Researcher: The binder covers a largely helical surface with a hydrophobic middle and charged edges. The target is a DNA binding HTH domain-containing protein from an Acidobacteriota bacterium.

Target: MAEQNLNGRLYQIVDELVCRGVTLEQARREFERQFIVASLKSNRGNFCRSARSLGVHRNTLRNKVSDLGIGAEDYDLPGRRQPRRRGRPVNGAAVPEAPTS

Starting minibinder: SEEGELNEEDLEMIRLIEKILDLAREVIEVIREAKEEGESKERISKLFFMAFMLFSFLKILLSKLMARVNSEEVDELKETVKKTKEEFEKEIQ

In silico complex, binder last:
């Protein structure tokens, strides 16, 4: 069926990537990044639910998010619970900057 | 980013990006058809995995190209990849 043709084209692309020096680490990191972002979007930024759906502990997910450079702007949608600023709370803590979304 | 004219290596990378984009577009269409035909969740999940891989490859290659070259052609590729990914993201729900 069409799936066999798609797989063959994918394998050819992978061969070309390897020839161009794309490393396994580069491919792994970017795939993880995009997959984690999609999970966070689907779970509206809820780390506990996202960790469960990804099959990892929440602390592991937090470490991966930090290591992969994923910020809230990568998965945040209108209506989410927002930190008031870039991680600075408004009341009872350090003075925050104005939020953007 | 570093400035430079598109050399032969850059043009080959652009062709690879376009090849990956063509496959990504086809995978998105196959996902839509599979949903309409009520195909199994397993087959649809495999197609989503393939799309995620392709967009990962596009990100890697675009980042390498943009780090070397500033050109209108590269800017157009970046926008095309963005729009194609947005079409894919509509299918995730």
């Amino acid at each position: 069926m069409a799936e066999q043709n798609l797989n063959g084209r994918l394998y050819q692309i992978v061969d070309e990537l390897v020839c161009r020096g794309v490393t396994l680490e580069q491919a792994r990191r970017e795939f993880e990044r995009q997959f984690i972002v999609a999970s966070l979007k689907s779970n509206r930024g809820n780390f506990c639910r996202s960790a469960r759906s990804l099959g990892v502990h929440r602390n592991t997910l937090r470490n991966k998010v930090s290591d992969l450079g994923i910020g809230a702007e990568d998965y945040d949608l209108p209506g989410r619970r927002q930190p008031r600023r870039r991680g600075r709370p408004v009341n009872g803590a350090a003075v925050p900057e104005a939020p953007t979304s | 980013s570093e400035e430079g004219e598109l050399n032969e290596e850059d043009l080959e990378m652009i062709r690879l990006i376009e090849k990956i984009l063509d496959l990504a577009r086809e995978v998105i269409e196959v996902i839509r058809e599979a949903k309409e035909e009520g195909e199994s969740k397993e087959r649809i999940s495999k197609l989503f995995f393939m799309a995620f891989m392709l967009f990962s490859f596009l990100k890697i290659l675009l980042s390498k190209l943009m780090a070397r070259v500033n050109s209108e052609e590269v800017d157009e590729l970046k926008e095309t990849v963005k729009k194609t990914k947005e079409e894919f993201e509509k299918e995730i729900q």

Modeller: Every structure and binding outcome here is predicted, not measured. Binder helices 1 and 2 cover target L6, L10, I13, L17 and F31, while helix 3 reaches target K41. Each round is compared with the incumbent, the best design so far.

Researcher: Do E12D, M13F, F52M and Q93N loosen the binder's hold?

Modeller: Yes, the predicted hold weakens. Binder M52 keeps target F31, Q34 and F35 but loses A38. Binder F13 lies against target R20 as methionine did, and D12 gains a backbone hydrogen bond there. No single cause stands out.

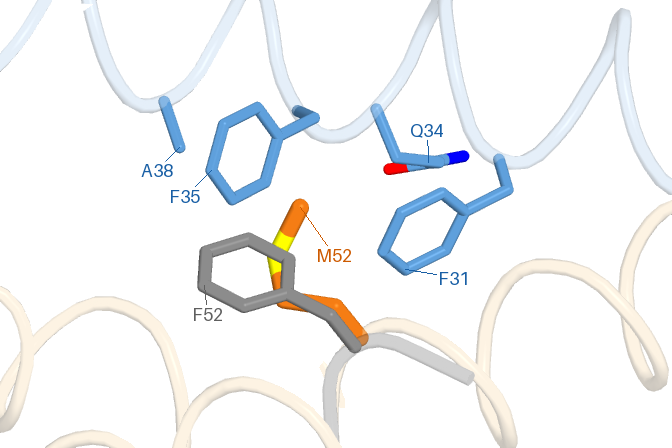
F52M beside target F31, Q34, F35 and A38, with the old side chain gray, the new orange and target residues blue. These views use one predicted model apiece and draw its polar contacts as dashes; the text counts only contacts that most of the models share.

Researcher: Would D22E, L23D, E26Q and R43L mature affinity?

Modeller: No, predicted affinity falls sharply, and no reliable bound arrangement emerges. Binder L23 sat among target L6, R9, L10 and I13, where burying aspartate is probably costly. The changes also remove the charges that paired binder E26 with target R9 and binder R43 with target E3.

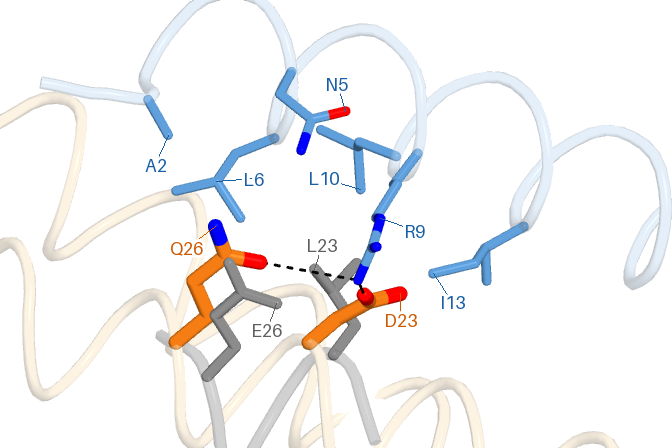
L23D and E26Q near target L6, R9, L10 and I13.

Researcher: Would M53Y and S56H leave binding unaffected?

Modeller: No, predicted binding drops steeply, and the binder's placement becomes uncertain. Both original residues touched target F31, with binder S56 also meeting target E30. Two larger rings may crowd that spot.

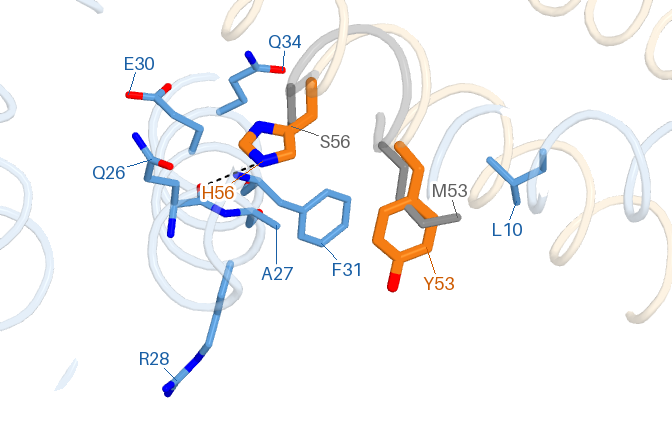
M53Y and S56H near target E30 and F31.

Researcher: Briefly: E12K, F52I, M53L and K64R?

Modeller: They improve predicted binding, and all four enter the incumbent. Binder L53 adds target L10 to its F31 contact, while I52 keeps target F31, Q34 and F35. Binder R64, whose lysine only grazed target R20, hydrogen-bonds to target Q26 and the backbone of R20 and G21. Better hydrophobic fit and arginine's extra donors could both contribute.

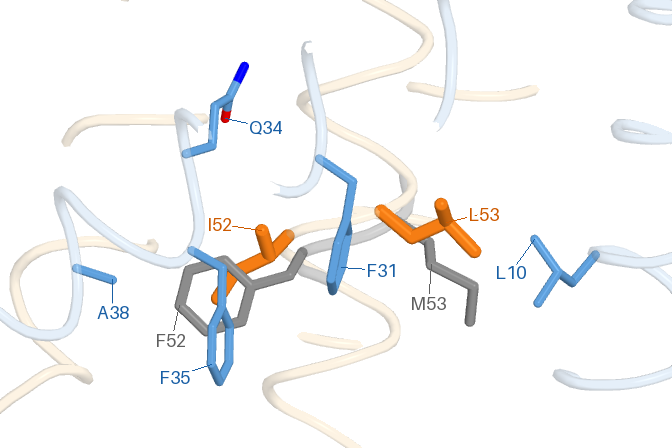
F52I and M53L beside target L10, F31, Q34 and F35.

Researcher: Do I52M and K59A reduce the hold?

Modeller: Yes, the modelled hold is reduced. Binder M52 reaches target A38, but binder L53 loses target L10 and binder F55 loses its backbone hydrogen bond to target Q34. Binder A59 still touches target E30, without lysine's complementary charge. Flexible methionine may suit position 52 poorly, though it never appears there as a lone change.

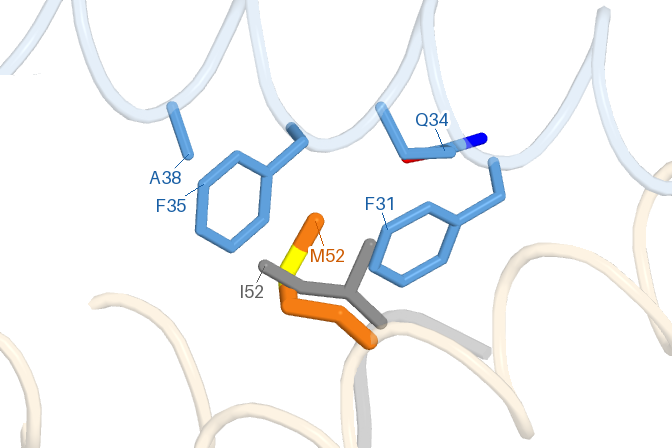
I52M beside target F31, Q34, F35 and A38.

Researcher: Are E26D, F57W, I60Y and I92F affinity-maturing?

Modeller: No, they badly erode computed affinity. Binder W57 adds target L10, and Y60 hydrogen-bonds to target Q26. However, binder D26 loses target L6, F92 leaves target A38 and S42, and R64 loses its bonds to the target backbone. The larger rings may disturb the surrounding fit.

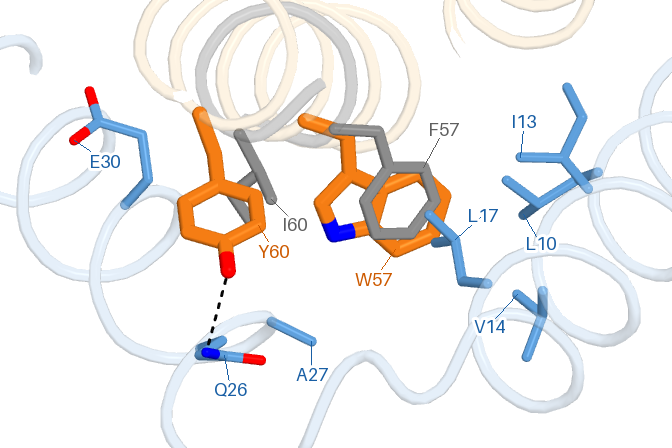
F57W and I60Y near target L10, I13, L17 and Q26.

Researcher: Is binding indifferent to M13D and E89D?

Modeller: No, predicted binding rises, and both changes are carried forward. Binder M13 only brushed target R20, whereas D13 forms a salt bridge with it. Binder D89 keeps the bridge to target K41. The new charge pair plausibly helps, even though binder R64 gives up target G21, V22 and Q26.

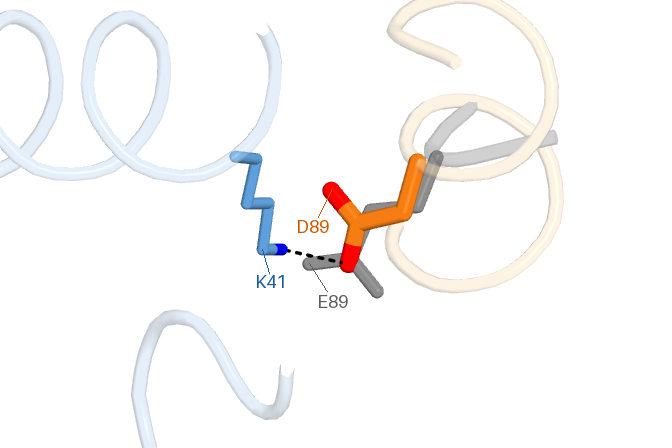
E89D beside target K41.

Researcher: What about V30M, K46E, F49I and T84V?

Modeller: Predicted binding barely moves, so the incumbent stays. Binder M30 settles against target E3 and L6, but binder E26 and V27 lose L6, perhaps an even trade. Binder I49 retains target F31, and positions 46 and 84 make no lasting contact.

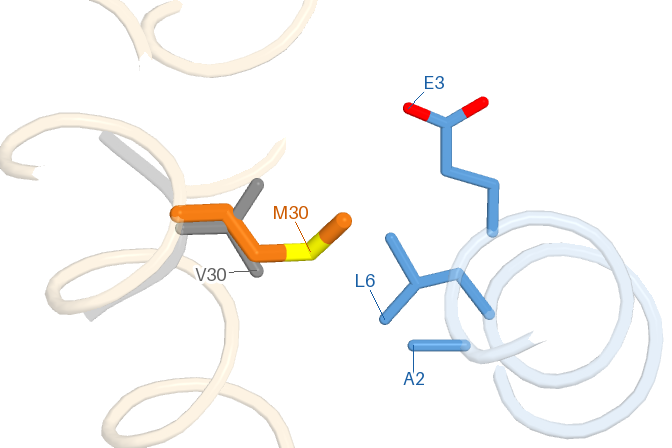
V30M beside target E3 and L6.

Researcher: Do F57Y and I92L weaken the hold?

Modeller: No, the predicted hold is about the same, and neither is kept. Binder Y57 covers target I13, V14 and L17 as phenylalanine did, so the hydroxyl seems tolerated. Binder L92 retains target A38 and K41 but loses S42.

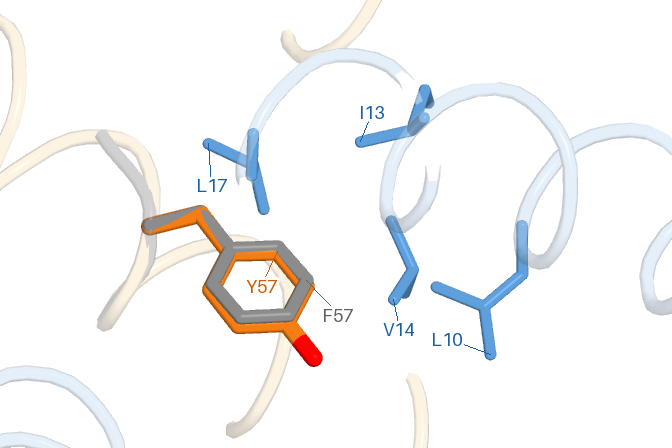
F57Y beside target I13, V14 and L17.

Researcher: Would L53I and Q93F mature affinity?

Modeller: No, computed affinity stays flat, leaving the incumbent in place. Binder F93 reaches target A38, K41, S42 and L77, where glutamine had no steady contact. Yet binder I92 loses the first three, and I53 loses target L10. The ring seems mostly to replace its neighbour.

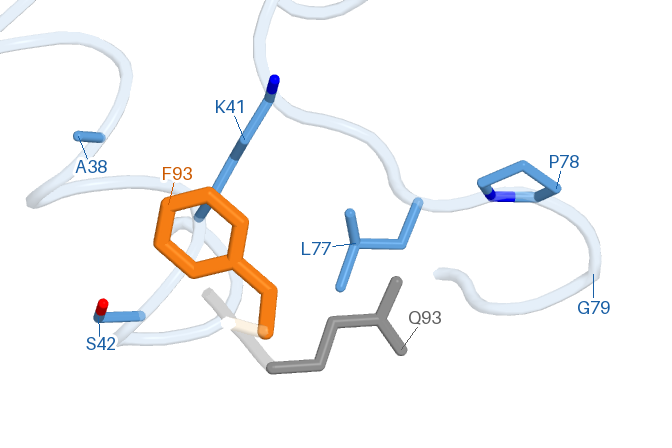
Q93F beside target A38, K41, S42 and L77.

Researcher: Would L53F and L61K leave binding as it is?

Modeller: No, it is predicted to drop. Binder F53 keeps target F31 but loses L10. Binder K61 still lies on target L17, now bringing positive charge near target R20, and binder R64 loses its bond to that residue's backbone. Repulsion and altered packing are both plausible causes.

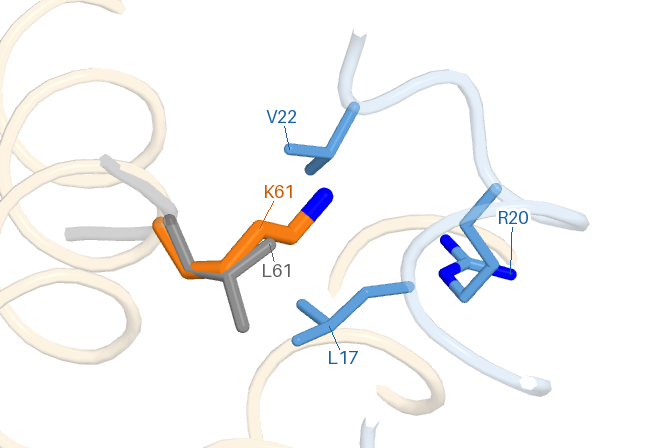
L61K near target L17, R20 and V22.

Researcher: And I20F, D22Q, R43N and L53F?

Modeller: They severely impair predicted binding. Binder N43 cannot keep the salt bridge to target E3. Binder F20 adds target L17 and F53 retains target L10 and F31, but binder L23 loses target I13 and binder M50 loses target L10. The rings may push neighbouring residues aside.

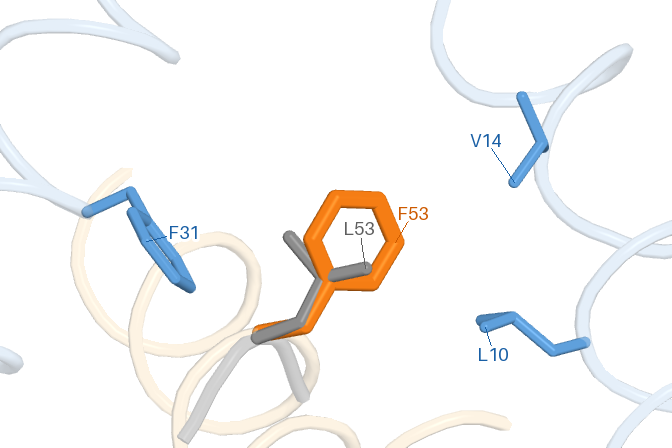
L53F beside target L10, V14 and F31.

Researcher: Do D13L, L53V, F55M and R64M loosen the hold?

Modeller: Yes, the modelled hold slackens. Target R20 loses its salt bridges with binder positions 9 and 13 and its backbone bond from position 64. The smaller binder V53 misses target L10, and M55 loses the backbone bond to target Q34. Any of these losses could matter.

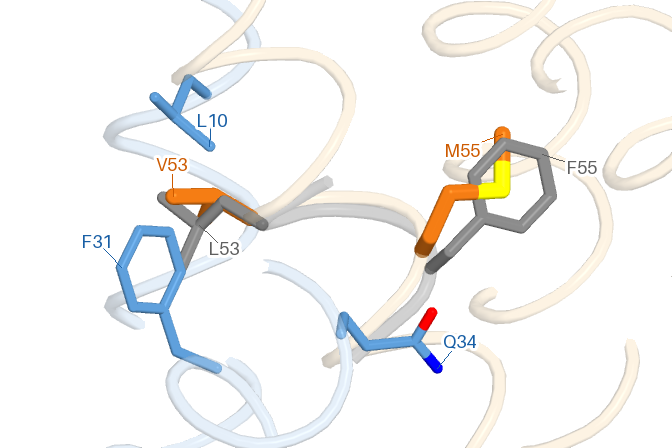
L53V and F55M near target L10, F31 and Q34.

Researcher: Do D13E and I60Y count as affinity-maturing?

Modeller: No, predicted affinity falls a long way. Binder E13 still bridges to target R20, and Y60 keeps target V22, Q26 and E30 while adding a hydrogen bond to Q26. These contacts don't explain the fall. Tyrosine is suspect because it also featured in an earlier large loss.

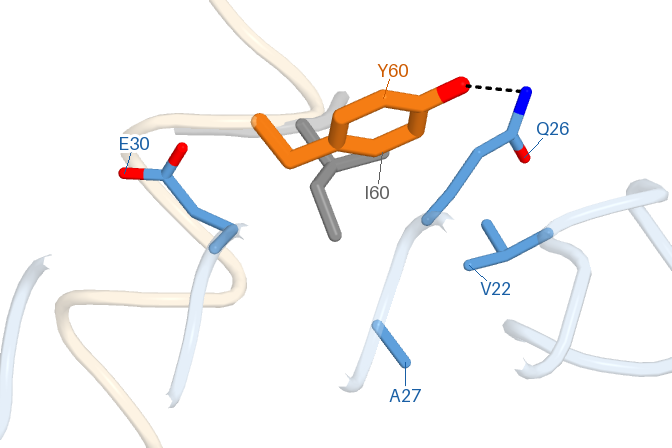
I60Y beside target V22, Q26 and E30.

Researcher: Would E18D, K19T, L23F and I60V leave binding unchanged?

Modeller: No, computed binding declines. Binder T19 gives up lysine's packing on target I13 and its salt bridge to target E16. Binder F23 and V60 keep their partners, but binder E26 and V27 lose target L6, possibly displaced by the ring.

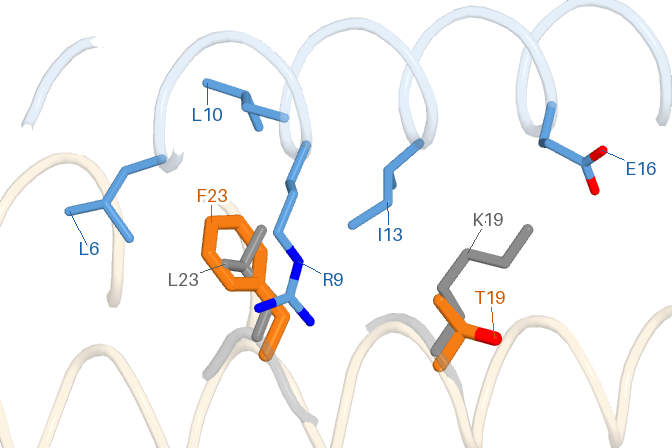
L23F and K19T near target L6, R9, L10, I13 and E16.

Researcher: Briefly: L23K and I92L?

Modeller: They greatly impair predicted binding. Binder K23 loses target L6 and L10 and puts positive charge beside target R9. Binder L92 again loses target S42, but it appeared in a neutral round, so lysine is the likelier cause.

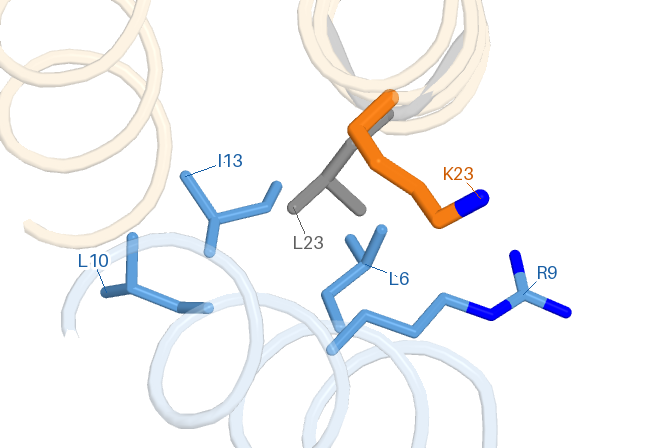
L23K beside target L6, R9, L10 and I13.

Researcher: Which design is best overall?

Modeller: The one carrying E12K, M13D, F52I, M53L, K64R and E89D. It is predicted to bind better than the start, with a confidently modelled interface.

Final sequence: SEEGELNEEDLKDIRLIEKILDLAREVIEVIREAKEEGESKERISKLFFMAILLFSFLKILLSRLMARVNSEEVDELKETVKKTKEEFDKEIQ

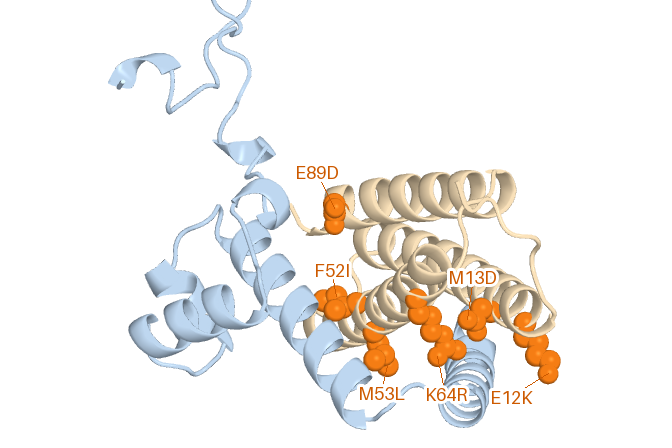
The final complex, with the target pale blue, the binder pale orange and side chains that differ from the start as orange spheres.

Researcher: What does this target want from a binder?

Modeller: The predictions favor a close hydrophobic fit, though grouped changes leave individual credit uncertain. On the binder, that means leucine at 23 against target L6, L10 and I13, and isoleucine at 52 with leucine or isoleucine at 53 around target F31. Phenylalanine or tyrosine at 57 covers target I13, V14 and L17, and isoleucine at 60 meets target V22.

At the edges they favor complementary charges: binder D13 with target R20, binder K19 with target E16, binder E26 with target R9, binder R43 with target E3, and binder D89 with target K41. Binder R64 supplies a hydrogen bond to the target backbone.

They disfavor charge at binder 23 or 61, aromatic rings at 53 or 60, and giving up those salt bridges. Extra contacts from a bigger side chain often come at a neighbour's expense.